Researcher: The target is CbtA, a cytoskeleton-binding toxin from Escherichia coli: MKTLPVLPGQAASSRPSPVEIWQILLSRLLDQHYGLTLNDTPFADERVIEQHIEAGISLCDAVNFLVEKYALVRTDQPGFSACTRSQLINSIDILRARRATGLMTRDNYRTVNNITLGKYPEAK

The starting binder is an antibody Fv: VH: QVQLVQSGAEVKKPGASVKVSCKASGYTFTRYFMNWMRQAPGQGLEWMGWISVNGRKPTYADKFQGRVTFTLDTSISTAYMELSRLRSDDTAVYYCARGKGRIYPDLLHYWGQGTLVTVSS VL: DVVMTQSPLSLPVTLGQPASISCRSSQSIPYTGYILNLHWYLQKPGQSPQLLIYLASLRASGVPDRFSGSGSGTDFTLKISRVEAEDVGVYYCMQDDQLPLTFGQGTKLEIK

Backbone model:
Amino acid sequence: MKTLPVLPGQAASSRPSPVEIWQILLSRLLDQHYGLTLNDTPFADERVIEQHIEAGISLCDAVNFLVEKYALVRTDQPGFSACTRSQLINSIDILRARRATGLMTRDNYRTVNNITLGKYPEAK
Amino acid sequence: QVQLVQSGAEVKKPGASVKVSCKASGYTFTRYFMNWMRQAPGQGLEWMGWISVNGRKPTYADKFQGRVTFTLDTSISTAYMELSRLRSDDTAVYYCARGKGRIYPDLLHYWGQGTLVTVSS
Amino acid sequence: DVVMTQSPLSLPVTLGQPASISCRSSQSIPYTGYILNLHWYLQKPGQSPQLLIYLASLRASGVPDRFSGSGSGTDFTLKISRVEAEDVGVYYCMQDDQLPLTFGQGTKLEIK
């Protein structure tokens, strides 16, 4: 069973790039919680994603910036208590998205964790 | 192809109202915000506000609050800007513009051709 | 409101020479958040404005690489490495970090 997306081009390892990890997780989070696609947001342009990664911005903060600026409302109603007032995502939402997309394996756990927390250039 | 086609030039007297239309094609009209800007002759661009697909709460720049109204007719994919109690300094080219994404309305990517409104006595 | 101040307001340039346009905001961009919501538009004679550079430094689709943008905080710059005849028009910076959206006064670029 595949736990990682298959991406064209570099087949030397099955490890997706930091931008690809952001695309996978952003797509999951936006769809799951807000009913949106990447193309509805500035993150449709992978150069915007690159800028956020380079700036050390966490994935959670990137999504929550959109939620606050555009007053997004969660559509999934969930995991927050009844009558919750927050439309923001949290670290649990990030972990669930990683599980759902195969980004919680022994081979990728630490790298994906660092990328989502804005710590990625450490591998440099 | 995204296109925004505006109504033709208008000449108005002070105190009158004008309603400019912006007909959209090439996309799902009801999924995007519409922005309105104006440009006085020889001057720069000025943002007047935007209206969301829902149309319930357009946002107006404070300068125009109370004089401008944005509306939508979704059956013909058309946005409208009405400016009332016109003054000579309202003479300008009026533009509609759409953002690139559904929730990124303030990146002005697609522009209409402009509508000249002249206010003179 | 965030005031955007451009300089110069008039920019005559010899074909093939570089050009530089400055844009200064009255408040830091971003004021809050993480995205440099500063954009550049070109309005060619008789046309509607068109997006040239977005998020301070990213070229819009189809924009030649002789155009580049840079800056942060309150100071932003658009550069053209070699001016061509098609570059004639009025250049505007615009911020969408805070409402209302605000534009600079414009810089009219002319050949000669």

Where do they meet?

Modeller: The heavy chain's CDR-H3 lies against target L36, D40, T41, P42, Y70 and L72, while the light chain reaches target D45, R47, Q51, I57 and F65. Binder residues are marked heavy or light, unmarked ones are the target's, and numbering is sequential along each chain. Structures and outcomes are computed rather than measured, with each effect judged by comparing predicted interfaces.

Researcher: What does light I35V do?

Modeller: The isoleucine only grazes H52. Shortening it is predicted to weaken binding. No reliable pose emerges, so the cause is unclear.

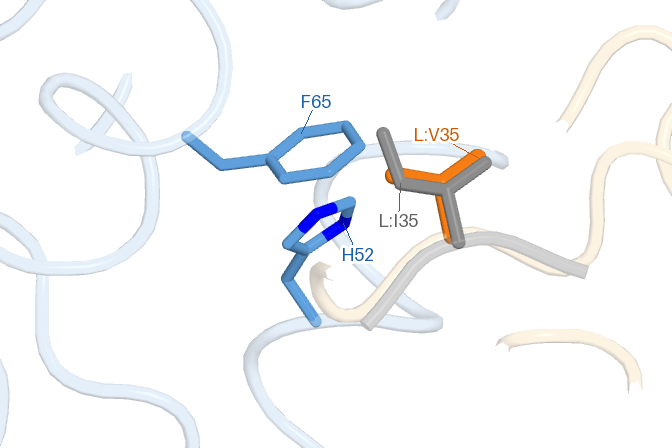
Light I35V, with the old side chain gray, the new one orange, and target H52 and F65 blue. Throughout, dashed lines are the polar contacts of just the one model drawn; some don't hold up in repeat predictions, and the text doesn't count them.

Researcher: And light N37W/L58E?

Modeller: Light N37 brushes K69, and light L58 rests against R47. The pair scores level with the start and is dropped. In a shifted pose, the tryptophan meets P42 and K69, but the glutamate finds no steady partner and heavy I103 leaves L36 and L72. Gains and losses may cancel.

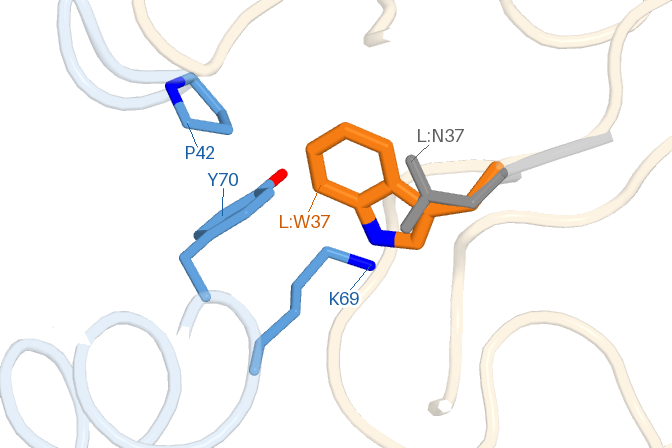
Light N37W by target P42, K69 and Y70, with the old binder overlaid on the new pose.

Researcher: What about heavy K100M/Y104W/L108F with light I35V?

Modeller: Heavy Y104 lies against P42 and Y70, heavy K100 and L108 lack steady contacts, and light I35 grazes H52. Predicted binding is about unchanged, so the start stays. The tryptophan keeps only P42, the valine meets V48, Q51 and H52, and the other two remain unengaged. Heavy W50 picks up Y70, perhaps compensating.

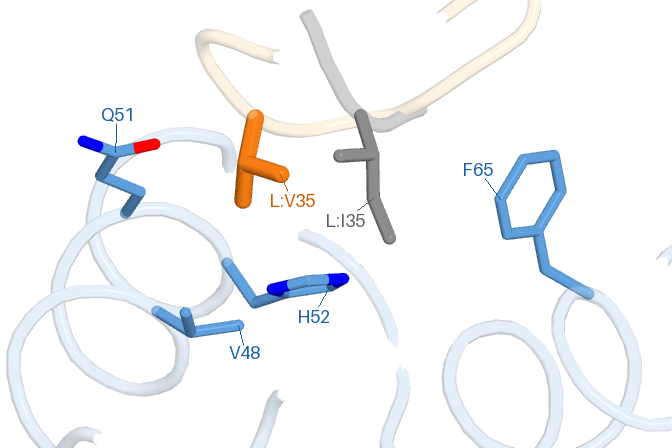
Light I35V with target V48, Q51, H52 and F65.

Researcher: How does heavy I103K with light L55Q fare?

Modeller: Heavy I103 nestles among L36, T41, Y70 and L72, while light L55 skims V48. This trial is expected to reduce affinity sharply and gives no dependable pose. Burying a charge in a largely hydrophobic patch is a plausible cause, though neither substitution is isolated.

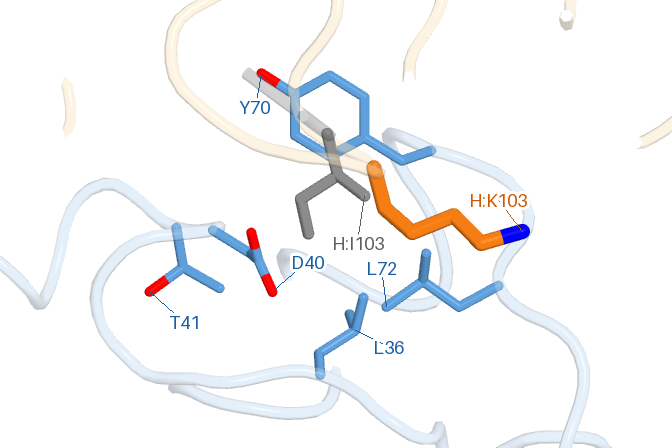
Heavy I103K with target L36, D40, T41, Y70 and L72.

Researcher: And light S57N?

Modeller: This CDR-L2 serine hydrogen-bonds to Q51. The variant scores about the same and is not kept. Asparagine makes that bond too, suggesting either small polar side chain serves.

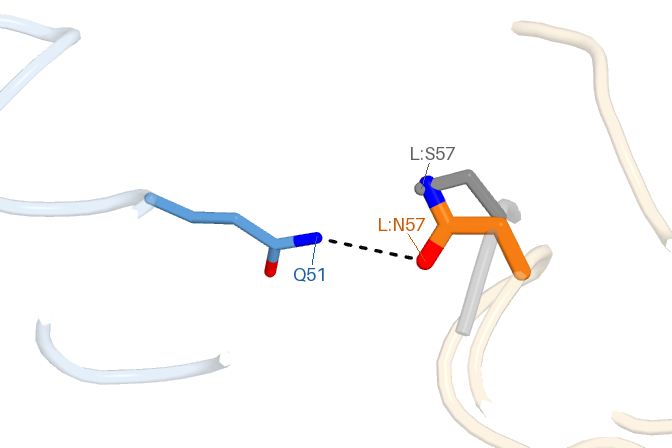
Light S57N beside target Q51.

Researcher: What happens with heavy R102N and light D96V?

Modeller: The arginine forms a salt bridge with D40 and a hydrogen bond to the G35 backbone; the aspartate brushes K69. Expected affinity hardly moves, and the start remains the running best. The asparagine hydrogen-bonds to D40, including backbone to backbone, and the valine's backbone bonds to K69. Heavy R31 takes over the salt bridge, which may cover the loss.

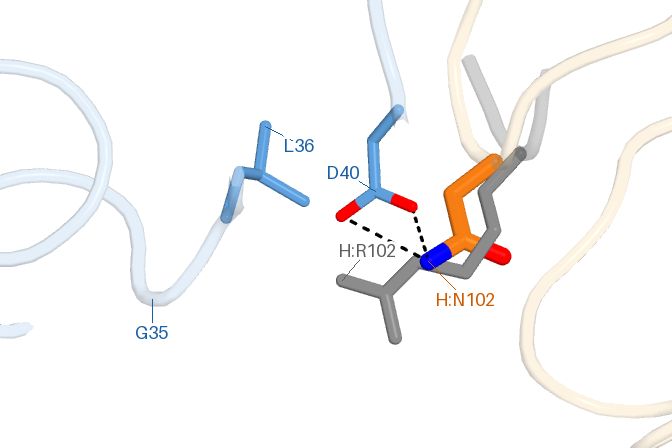
Heavy R102N with target G35, L36 and D40.

Researcher: What of heavy G101A/I103V/Y104W with light Y34G?

Modeller: Heavy G101 skims N39 and D40, heavy I103 occupies the hydrophobic patch, heavy Y104 meets P42 and Y70, and light Y34 covers I57 and F65. The variant is predicted to bind far more tightly and becomes the running best. The alanine sits against D40 and T41, the valine keeps the patch and adds a backbone-to-backbone hydrogen bond with D40, and the tryptophan holds P42. Light G34 makes only glancing contacts, but the light G33 backbone bonds to H52. Smaller side chains may let both loops settle closer, though no single substitution can take the credit.

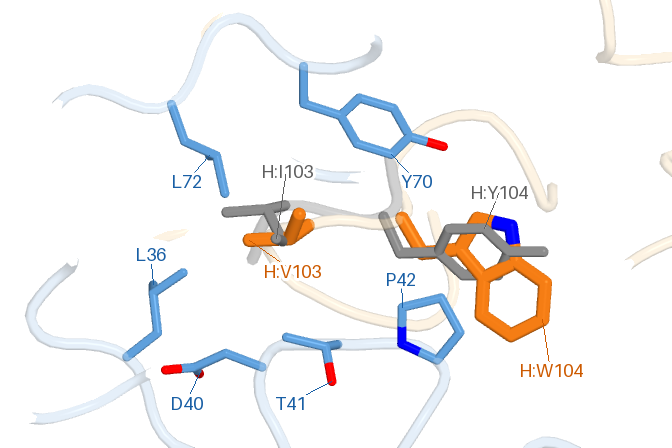
Heavy I103V/Y104W with target L36, D40, T41, P42, Y70 and L72.

Researcher: And heavy N54D with light T32N/N37Y?

Modeller: Heavy N54 has no steady partner, light T32 leans on F65, and light N37 grazes F65 and K69. The set is predicted to strengthen binding and is carried forward. The new side chains scarcely engage, but light I35 gains Q51 and the light D97 backbone bonds to K69, while light G33 loses its bond. The benefit may be indirect.

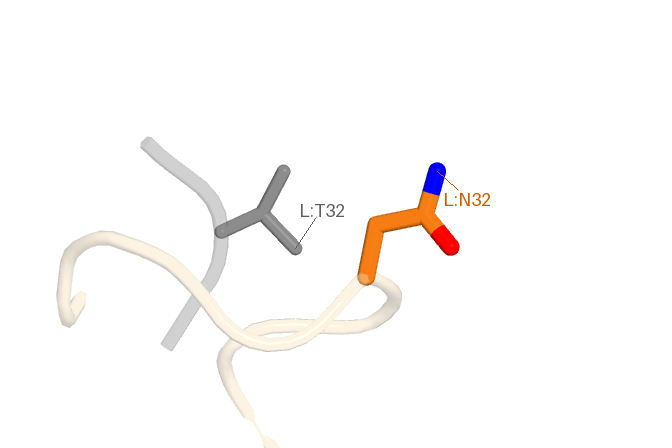
Light T32N, with the old binder overlaid on the new pose and no target residue near enough to draw.

Researcher: What does heavy V103I/P105G with light I35V do?

Modeller: Heavy V103 fills the patch, heavy P105 rests on Y70, and light I35 touches Q51, H52 and I57. This scores below the running best. The isoleucine misses L72, the glycine only skims Y70, and the new valine loses I57. Trading proline for glycine may also loosen CDR-H3.

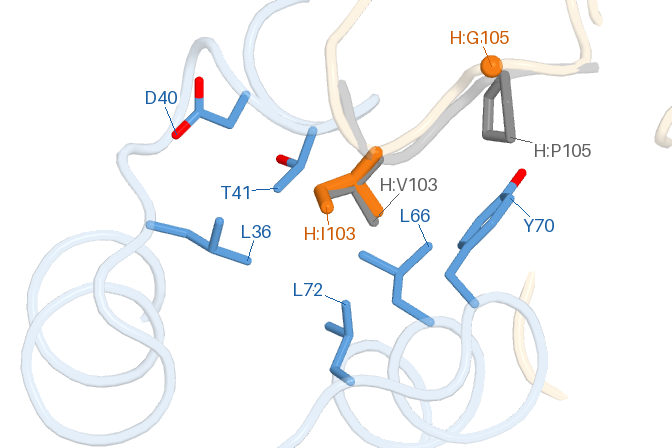
Heavy V103I/P105G with target L36, D40, T41, L66, Y70 and L72.

Researcher: And heavy W104S with light I35V?

Modeller: The tryptophan lies on P42, and the isoleucine spans Q51, H52 and I57. By the model, the variant is less likely to bind. Serine still touches P42, but valine again misses I57, and light-chain hydrogen bonds to R47 and K69 disappear. The smaller side chains probably bury less surface.

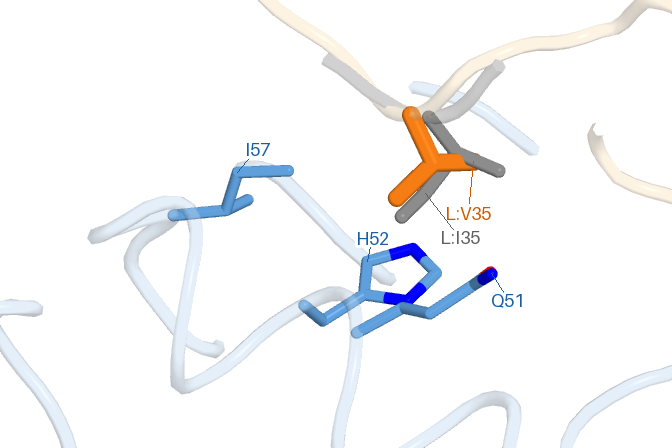
Light I35V with target Q51, H52 and I57.

Researcher: How about light L58S/D97G?

Modeller: The leucine presses against R47 and Q51, and the aspartate's backbone bonds to K69. The pair is predicted to bind far more weakly. Serine hardly reaches R47, glycine loses the bond and only brushes F65, and CDR-H3 gives up contacts with D40 and T41. Leucine may supply useful nonpolar cover for the arginine's long side chain, though glycine's flexibility could also matter.

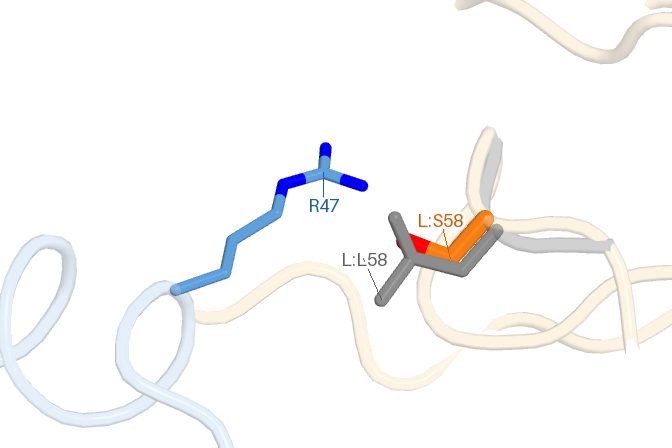
Light L58S by target R47, with the old binder overlaid on the new pose.

Researcher: And light Y31F/D97L?

Modeller: Light Y31 has no lasting contact, and light D97 has that backbone bond to K69. The pair scores slightly above the running best and replaces it. Both new side chains, along with light Y37, gather on F65, whose ring plausibly suits nonpolar neighbours.

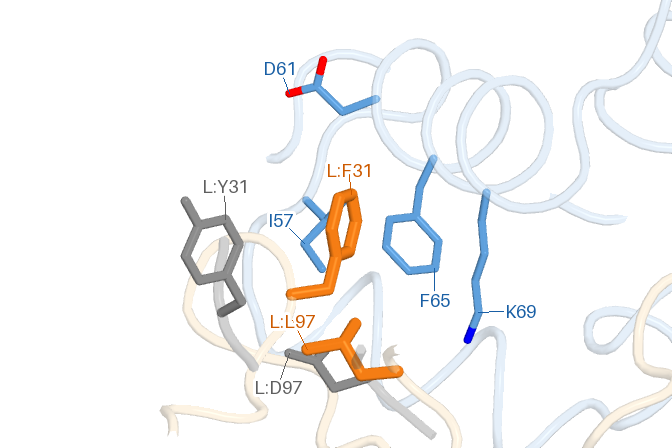
Light Y31F/D97L with target I57, D61, F65 and K69.

Researcher: What about light D96N?

Modeller: This CDR-L3 aspartate bonds to K69 through its backbone. The substitution is expected to enhance affinity slightly and is kept. The bond persists and light L97 leaves F65, so the contacts do not explain the gain.

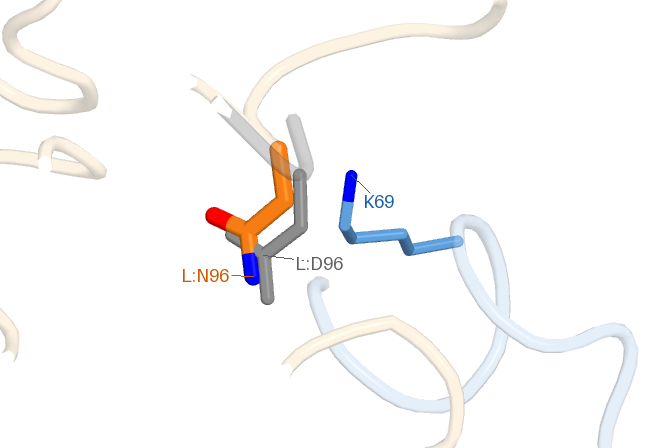
Light D96N beside target K69.

Researcher: How does heavy A101Q/R102Y/W104I fare?

Modeller: The alanine touches T41, the arginine meets L36 and forms a salt bridge with D40, and the tryptophan covers P42. The trial is predicted to weaken binding. Glutamine adds D40 and isoleucine adds Y70, but tyrosine cannot keep the salt bridge. The pose shifts and heavy V103 loses L36, Y70 and L72, which may be the larger cost.

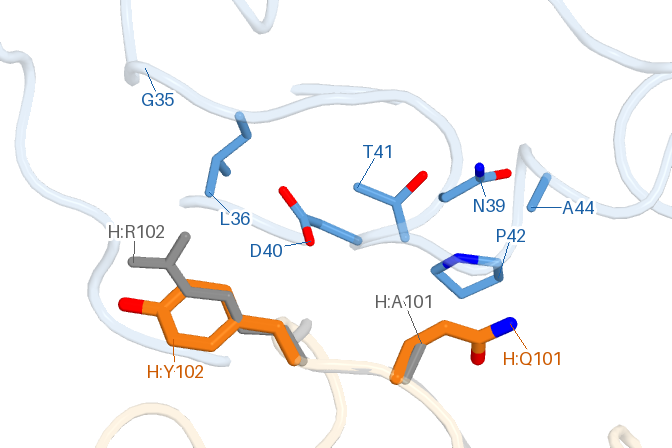
Heavy A101Q/R102Y with target G35, L36, N39, D40, T41, P42 and A44.

Researcher: And heavy A101Y/V103E with light N32Y/R59Y?

Modeller: Heavy A101 touches T41, heavy V103 fills the patch, light N32 meets I57, and the light R59 backbone bonds to R47. The variant scores below the running best. Heavy Y101 reaches T41, P42 and A44, but the glutamate loses Y70, both new light tyrosines make only faint contact, and heavy R102 loses its salt bridge. A carboxylate probably sits poorly in a hydrophobic patch beside acidic D40.

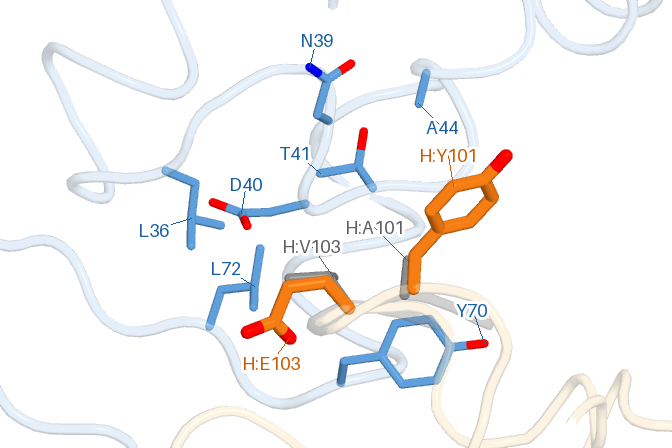
Heavy A101Y/V103E with target L36, N39, D40, T41, A44, Y70 and L72.

Researcher: Which design is best overall?

Modeller: It carries heavy N54D/G101A/I103V/Y104W and light Y31F/T32N/Y34G/N37Y/D96N/D97L. Its interface is confidently modelled, and it is predicted to bind far more tightly than the start: VH: QVQLVQSGAEVKKPGASVKVSCKASGYTFTRYFMNWMRQAPGQGLEWMGWISVDGRKPTYADKFQGRVTFTLDTSISTAYMELSRLRSDDTAVYYCARGKARVWPDLLHYWGQGTLVTVSS VL: DVVMTQSPLSLPVTLGQPASISCRSSQSIPFNGGILYLHWYLQKPGQSPQLLIYLASLRASGVPDRFSGSGSGTDFTLKISRVEAEDVGVYYCMQNLQLPLTFGQGTKLEIK

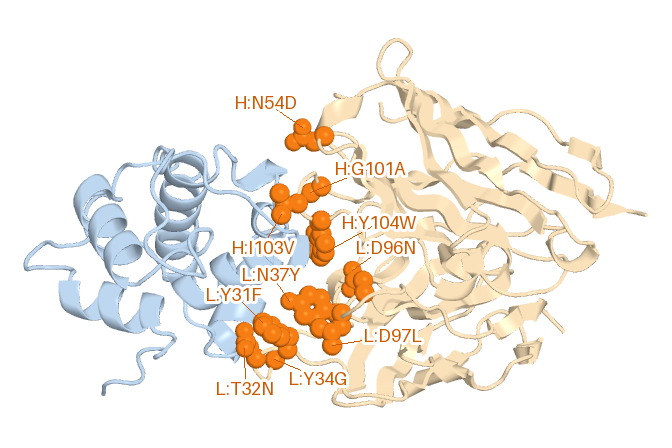
The final complex, with the target pale blue, the binder pale orange and the changed side chains as orange spheres.

Researcher: What does this target want from a binder?

Modeller: The predictions favor a compact hydrophobic residue at heavy 103, among L36, T41, Y70 and L72, with the loop's backbone bonded to D40. Around it, small heavy A101 meets T41, heavy R102 pairs with D40, heavy W104 covers P42, heavy P105 rests on Y70, and acidic heavy D106 pairs with K69.

They also favor isoleucine at light 35 reaching I57, leucine at light 58 against R47, aromatics at light 31 and 37 around F65, and CDR-L3 backbone bonds to K69. They disfavor either charge at heavy 103, bulk at heavy 101, shorter side chains at light 35 or 58, and glycine at heavy 105 or light 97. Most of these preferences are inferred from combined substitutions, so each is tentative.